Designing a minibinder against a metallo-beta-lactamase domain protein

A phenylalanine on one of the target's helices marked the site, with a valine and an alanine along the same helix, a tryptophan on a nearby loop and charged residues around the edges. The target was a metallo-beta-lactamase domain-containing protein from Pseudomonadota, and the binder was a helical miniprotein of 66 residues. All structures and outcomes here came from prediction, and none was measured.

Target sequence: MLAYIPDDKIVYTGDILFNGGHPIVWAGPVDNWINACDLMLGWDVDVVVPGHGPITDKSGVRALKHYLEYVKAEARKRYDEGMTLEQAVDDISLKEFNSWTDAERIYVTVNNLYQEFSGDTSPPDSVKLFGLMARYEERQKMLHGGCGPNCGHSHH

Starting binder: QSPAEELLLAGYYMIKQFGEDAFSEEDFREAYRKFRRKVRENGLENNEELQYVERVIEELLEALDQ

In silico complex, binder last:
Amino acid sequence: MLAYIPDDKIVYTGDILFNGGHPIVWAGPVDNWINACDLMLGWDVDVVVPGHGPITDKSGVRALKHYLEYVKAEARKRYDEGMTLEQAVDDISLKEFNSWTDAERIYVTVNNLYQEFSGDTSPPDSVKLFGLMARYEERQKMLHGGCGPNCGHSHH
Amino acid sequence: QSPAEELLLAGYYMIKQFGEDAFSEEDFREAYRKFRRKVRENGLENNEELQYVERVIEELLEALDQ
Repeated sequence: MLAYIPDDKIVYTGDILFNGGHPIVWAGPVDNWINACDLMLGWDVDVVVPGHGPITDKSGVRALKHYLEYVKAEARKRYDEGMTLEQAVDDISLKEFNSWTDAERIYVTVNNLYQEFSGDTSPPDSVKLFGLMARYEERQKMLHGGCGPNCGHSHH
Repeated sequence: QSPAEELLLAGYYMIKQFGEDAFSEEDFREAYRKFRRKVRENGLENNEELQYVERVIEELLEALDQ
């Protein structure tokens, strides 16, 4: 739930904005999240207080909107090409969003998009998704830690 | 991966994520109910590693009932 305080030019975003971390969209159209971003961007606001992470401003809201638009477009493309959920998530580049925490949460967001695209209204299989997210984290550790914590930074 | 390995990964991830705002208590409890169902469906009730994971998750949930 958004809490907008016009006199102080502040908005409290709750779980809509995780500043510095990947959002997790379990259910509902991703466009509702994008619309919430547009609503906040239209308000006279100087300070944005996220549900998690450091206090920010409208630049944090724009970053979330861009992330959601990017992931939706990349998921749609791969869905139309016939990729499975796992193939799609492995193929989507995180770009600048790789600096955000909890990247494995993209599995839930892409799964939700895939369900939306196919018209599947069943509840998500959270246990399967937790397993996929855990495996994603393991793959990310192997890509960065396969040569040790400092290998890619100092060893080269 | 075997069904047991997949369930262990899911269970450890659930333990790691316990208390994070991204997962409501109700969603976590529902996920745990589904987890237990999958253990039974795969005939893994006697798997010692999964039993340990279940005990840890149950202790975490009991702490919420305080």

In the starting model, the binder's first helix lay across the target's Val127, Phe130 and Ala134. The loop after it reached the target's Phe18, Trp26 and His52, and the second helix met the stretch from Pro124 to Phe130. Each round made substitutions in the template, meaning the best design so far, and was compared with it.

Round 1. Glu6→Gln + Leu7→Ile + Leu9→His lowered the binder's predicted affinity. In the template's first helix, Glu6 formed a salt bridge with the target's Arg135, Leu7 grazed Val127 and Leu9 rested against Ala134. The variant could not be placed reliably on the target, so its contacts were unknown. Removing the charge or putting a polar ring in place of Leu9 may have hurt, but the effects could not be separated.

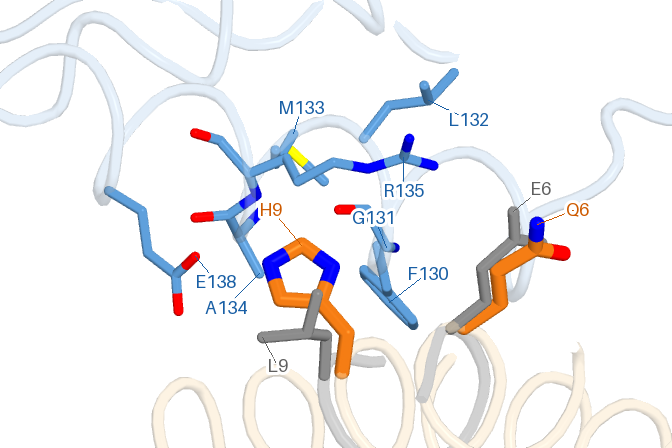
Leu9→His and Glu6→Gln overlaid on the template's pose near the target's Ala134 and Arg135, with old side chains gray, new ones orange and target residues blue. In every panel, a dashed line is a polar contact in that particular model; some don't hold up in repeat predictions, and the text doesn't count them.

Round 2. Leu9→Ile + Tyr13→Phe + Ala22→Arg was predicted to come out behind the template. Binder Tyr13 had lain against the target's Phe130, Met133, Ala134 and Glu137 while hydrogen-bonding to Glu104, a bond that phenylalanine cannot make. The variant also changed the shape of the side chain facing Ala134 and put a long, charged one where Ala22 had touched Phe18. No dependable pose emerged to show which mattered.

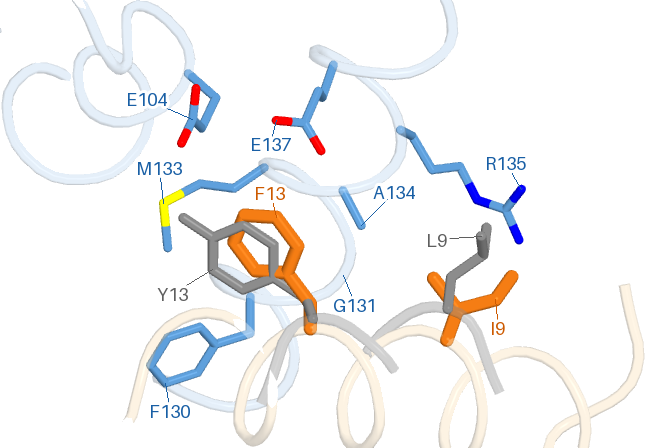
Tyr13→Phe and Leu9→Ile beside the target's Glu104, Phe130 and Ala134.

Round 3. Where Val56→Ile was made, the modelled affinity was about preserved. This position in the binder's third helix had no consistent contact with the target before or after, which probably explained why an extra carbon mattered so little. The template kept valine.

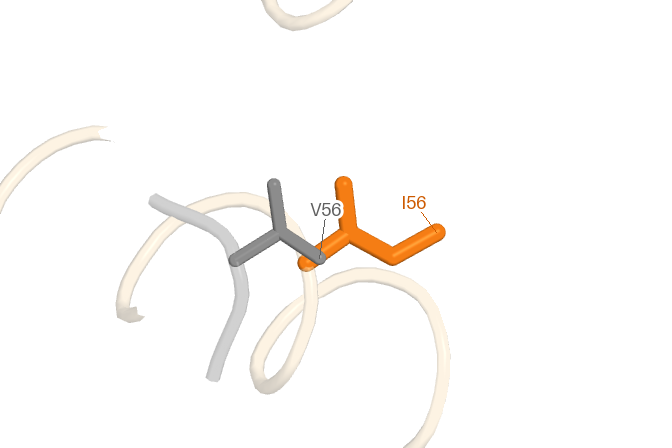
Val56→Ile, with no target residue near enough to draw.

Round 4. The Glu6→Gln + Leu7→Phe + Phe35→Val form performed worse than the template in the prediction, and its placement was uncertain. It again removed the charge that paired with the target's Arg135. It also enlarged binder residue 7 and shrank residue 35, both neighbors of the target's Val127, so a poorer fit around that valine was another possible cause.

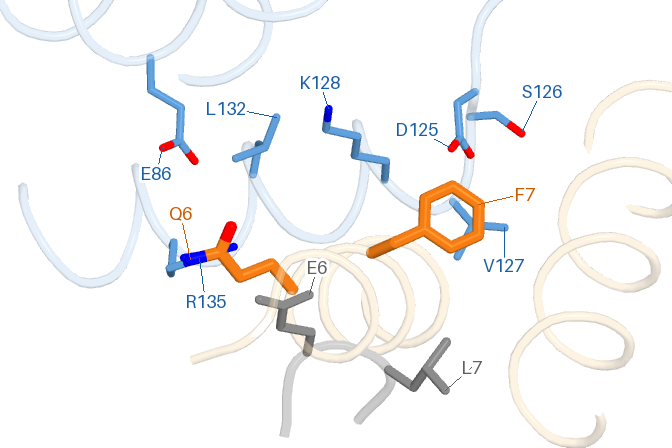
Glu6→Gln and Leu7→Phe overlaid on the template's pose near the target's Val127 and Arg135.

Round 5. Phe35→Tyr reduced the computed affinity. The phenylalanine, in the binder's second helix, had packed against the target's Val127, and the variant found no convincing pose. The only addition was a hydroxyl, and the contacts did not explain why this template tolerated it poorly.

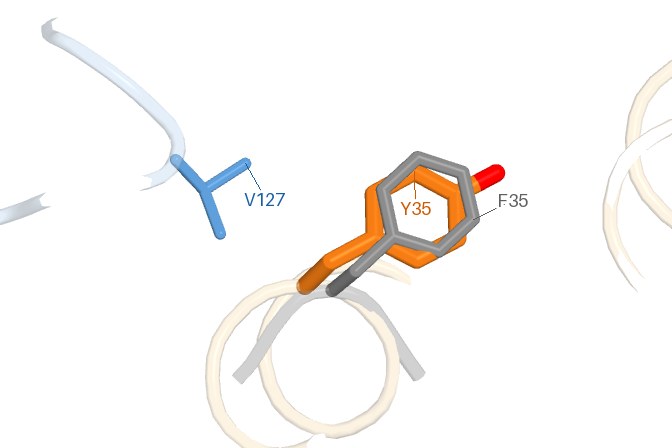
Phe35→Tyr overlaid on the template's pose beside the target's Val127.

Round 6. Leu9→Asp + Phe23→Val + Lys38→Ile was expected to fall behind the template. Binder Phe23 had reached from the loop to the target's Ile24, Trp26 and Phe130, while Lys38 had paired with Asp125 and touched Val127. The substitutions shortened the first, removed the charge of the second and set an acid opposite Ala134. Any of these could have contributed, and the model gave no trustworthy pose.

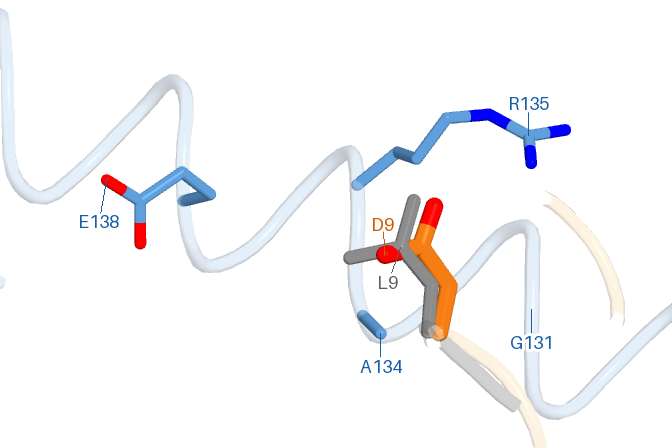
Leu9→Asp near the target's Ala134 and Arg135.

Round 7. With Tyr13→Arg, predicted affinity slipped, and the binder no longer had a well-defined position on the target. Arginine might in principle have paired with the target's Glu104 or Glu137. The result suggested that the tyrosine's ring, lying against Phe130, Met133 and Ala134, was worth more than such a pairing.

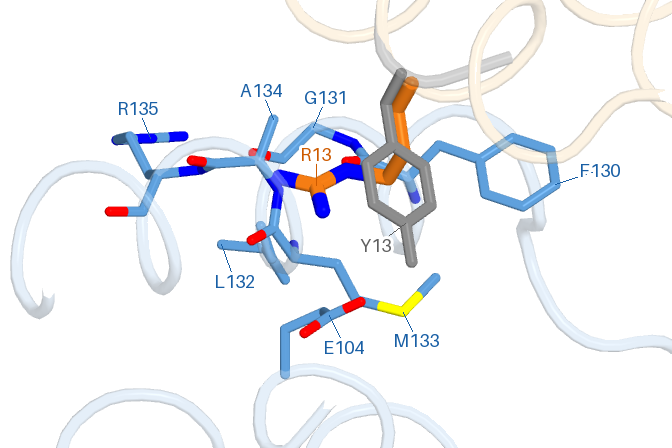
Tyr13→Arg overlaid on the template's pose near the target's Glu104, Phe130 and Met133.

Round 8. The Glu6→Tyr + Ala22→Arg + Phe35→Trp form was modelled as a weaker binder than the template. It gave up the acid facing the target's Arg135 and added bulk beside both Phe18 and Val127. Crowding was plausible, but without a reliable pose no single substitution could be blamed.

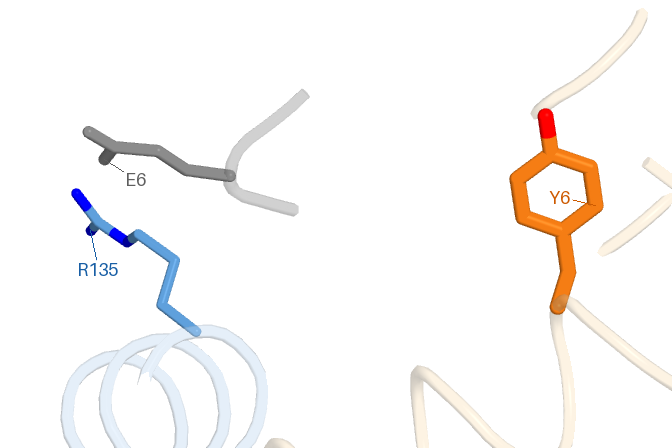
Glu6→Tyr overlaid on the template's pose beside the target's Arg135.

Round 9. Met14→Val lowered the predicted affinity and left the pose uncertain. Methionine had extended from the binder's first helix to the target's Phe130. Valine is shorter and less comfortable in a helix, so it probably could not give the ring the same support.

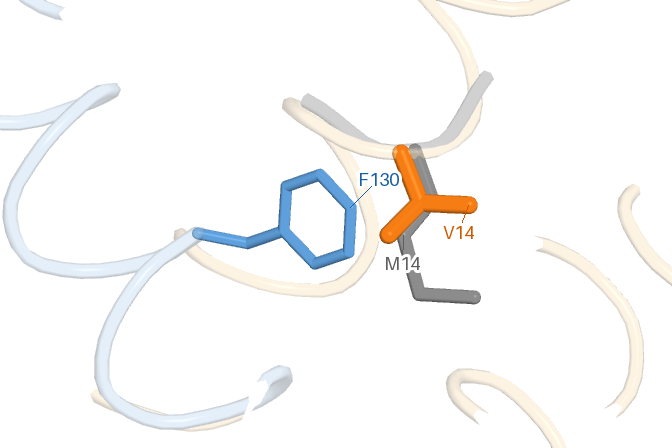
Met14→Val beside the target's Phe130.

Round 10. Ala10→Gly + Asp21→Ser + Lys34→Gly was computed to trail the template. Binder Ala10 had fitted against the target's Val127 and Phe130, Asp21 had hydrogen-bonded to His52, and Lys34 had bonded to the backbone of Pro124. No firm pose was found. Besides removing side chains from the interface, the glycines may have loosened both contacting helices.

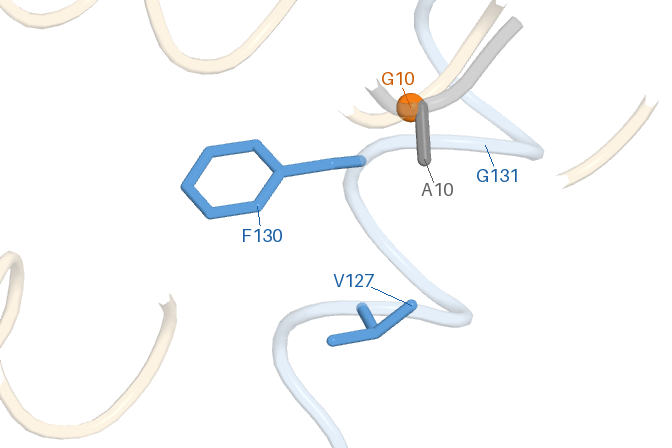
Ala10→Gly near the target's Val127, Phe130 and Gly131.

Round 11. Where Glu20→Arg + Phe23→Met + Ala31→Ser was made, predicted affinity climbed steeply. Binder Glu20 had made no lasting contact, whereas Arg20 formed a salt bridge with the target's Asp102 and a backbone hydrogen bond to Arg105. Met23 kept the packing on Trp26 and Phe130, though not on Ile24. Ser31 hydrogen-bonded to Ser126, where alanine had offered only packing on Phe130. Elsewhere, binder Leu9 reached Arg135 and Ala22 gained a backbone hydrogen bond to Trp26. The new polar contacts probably anchored the loop and second helix, although the credit belonged to the set as a whole. This variant became the template.

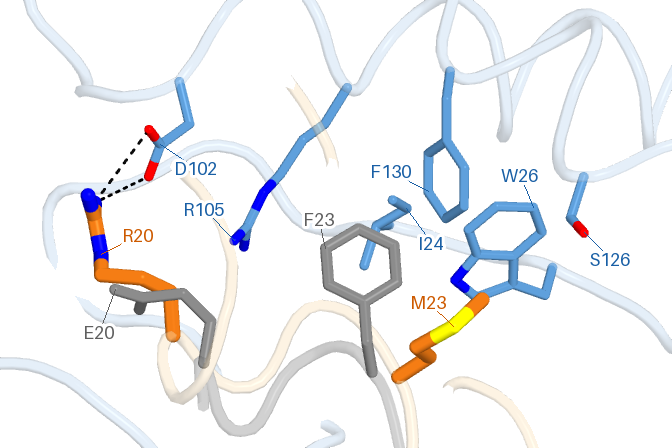
Phe23→Met and Glu20→Arg among the target's Trp26, Asp102, Arg105 and Phe130.

Round 12. The Phe35→Tyr form performed better than the template in the prediction and was carried forward. Tyrosine packed against the target's Val127 just as phenylalanine had, and the differences lay elsewhere. Binder Asp21 gained a salt bridge with Arg105 and no longer sat close to the like-charged Asp15, while Gln17 and Arg20 lost hydrogen bonds to Arg105. The same substitution had done worse in round 5, so its value apparently depended on the rest of the binder.

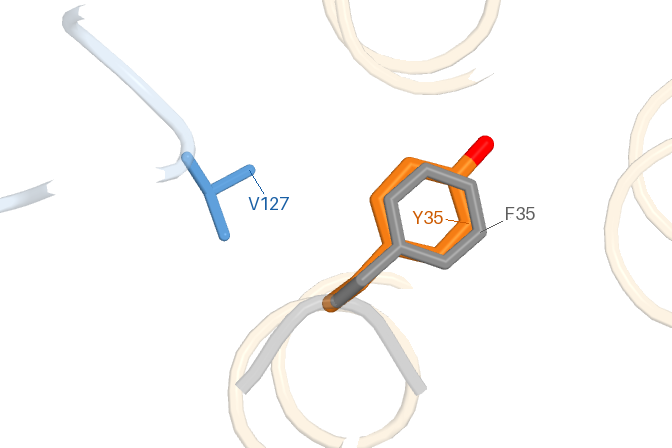
Phe35→Tyr beside the target's Val127.

Round 13. Glu58→Asp left the computed affinity essentially unchanged. Neither acid engaged the target from this position in the binder's third helix, and the charge stayed the same. The template kept glutamate.

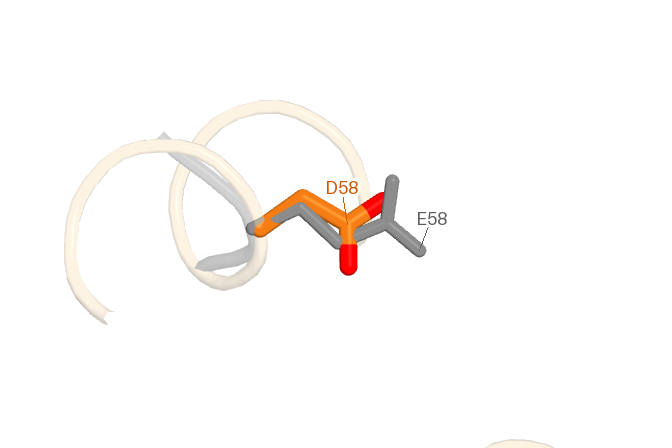
Glu58→Asp, with no target residue within drawing range.

Round 14. Leu9→Asp + Gln17→Arg + Ser31→Ile was predicted to finish far behind the template. Binder Asp9 only brushed the target's Gly131, Ala134 and Arg135, where leucine had packed against the latter two. Ile31 touched Ser126 and Phe130 but could not keep serine's hydrogen bond, and Tyr13 lost its contact with Glu137. Arg17 did gain a salt bridge with Asp102, in place of glutamine's faint contacts with Glu104 and Arg105. The lost packing and hydrogen bond seemed to outweigh this and other new contacts.

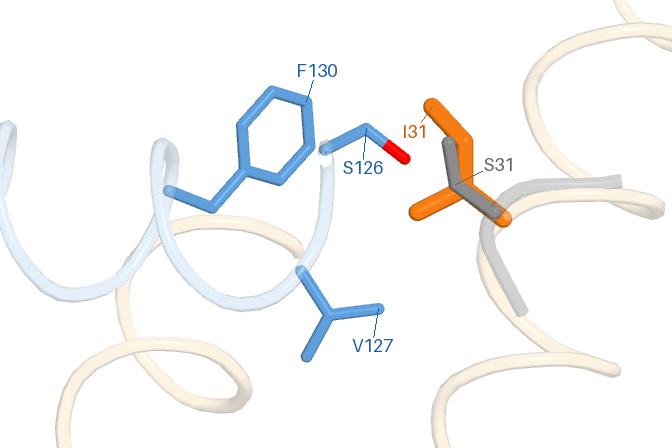
Ser31→Ile near the target's Ser126, Val127 and Phe130.

Round 15. With Asp21→Leu + Ala22→Gly + Lys38→Arg, modelled affinity rose. Binder Asp21 had contacted the target's Phe18, His52 and Arg105, whereas Leu21 packed against Phe130 and made a backbone hydrogen bond to Trp26. Gly22 lost alanine's bond to Trp26 and only skimmed the surface, and Met23 let go of Phe130. Arg38 kept lysine's contacts with Asp125 and Val127, and Arg20 regained its backbone bond to Arg105. Glycine's flexibility may have let the loop turn leucine toward the aromatic ring, though neither substitution was tried alone. All three entered the template.

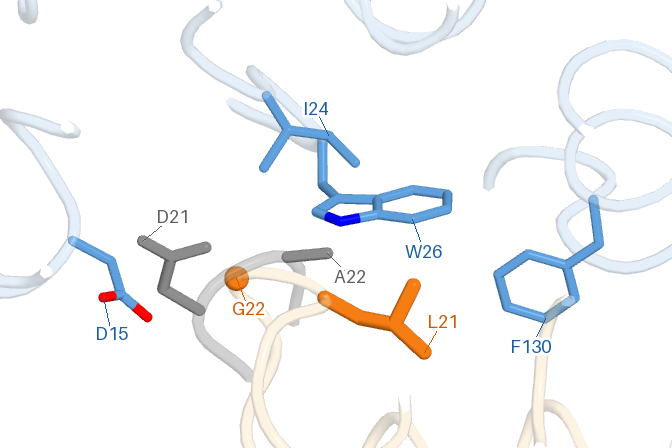
Asp21→Leu and Ala22→Gly near the target's Trp26 and Phe130, with the old binder overlaid on the new pose.

Round 16. The Tyr13→Arg + Met14→Ala + Met23→Phe form performed far worse than the template in the prediction, with no credible pose. Binder Tyr13 and Met14 had both pressed on the target's Phe130, and Met23 on Trp26. Losing the ring at 13 and shortening 14 echoed rounds 7 and 9. The effect of restoring Phe23 could not be judged separately.

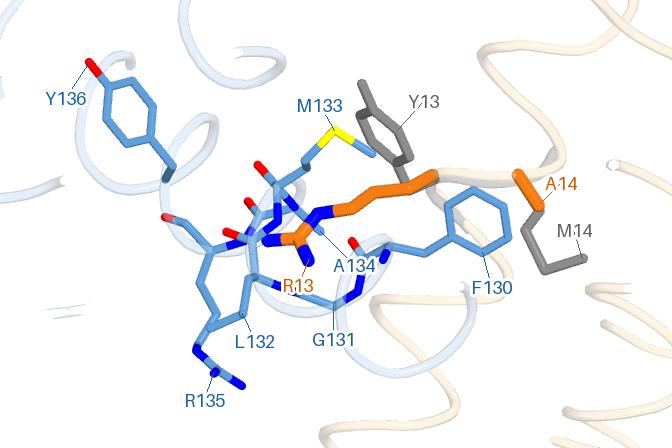
Tyr13→Arg and Met14→Ala overlaid on the template's pose near the target's Phe130, Met133 and Ala134.

The best design was the one from round 15. It carried Glu20→Arg + Asp21→Leu + Ala22→Gly + Phe23→Met + Ala31→Ser + Phe35→Tyr + Lys38→Arg, had a confidently modelled interface and was predicted to bind far better than the start.

Final binder: QSPAEELLLAGYYMIKQFGRLGMSEEDFRESYRKYRRRVRENGLENNEELQYVERVIEELLEALDQ

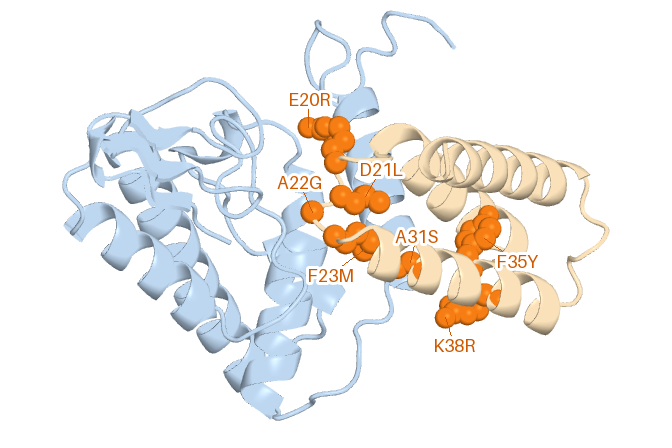
The final complex, with the target pale blue, the binder pale orange and side chains that differ from the start shown as orange spheres.

The predictions favored surrounding the target's Phe130 with nonpolar surface, supplied by binder Ala10, Tyr13, Met14 and Leu21. Single substitutions gave the clearest support to the tyrosine at 13, which also bonded to Glu104, and the long, flexible side chain at 14. Beside this core, the favored design had leucine at 9 against the target's Ala134, methionine at 23 against Trp26, glycine at 22 and an aromatic ring at 35 against Val127, with tyrosine preferred only in the later template.

Around the edge, the predictions favored complementary polar groups: binder Arg20 for the target's Asp102, Lys16 for Glu137, Arg38 for Asp125, a small hydroxyl at 31 for Ser126 and Lys34 for the backbone of Pro124. These were supported only by the modelled contacts or by grouped substitutions. The predictions argued against arginine at 13, a shorter side chain at 14 and, less directly, an acid at 9, bulk at 22 or 31 and glycines in the contacting helices. Conservative changes in the third helix made little predicted difference.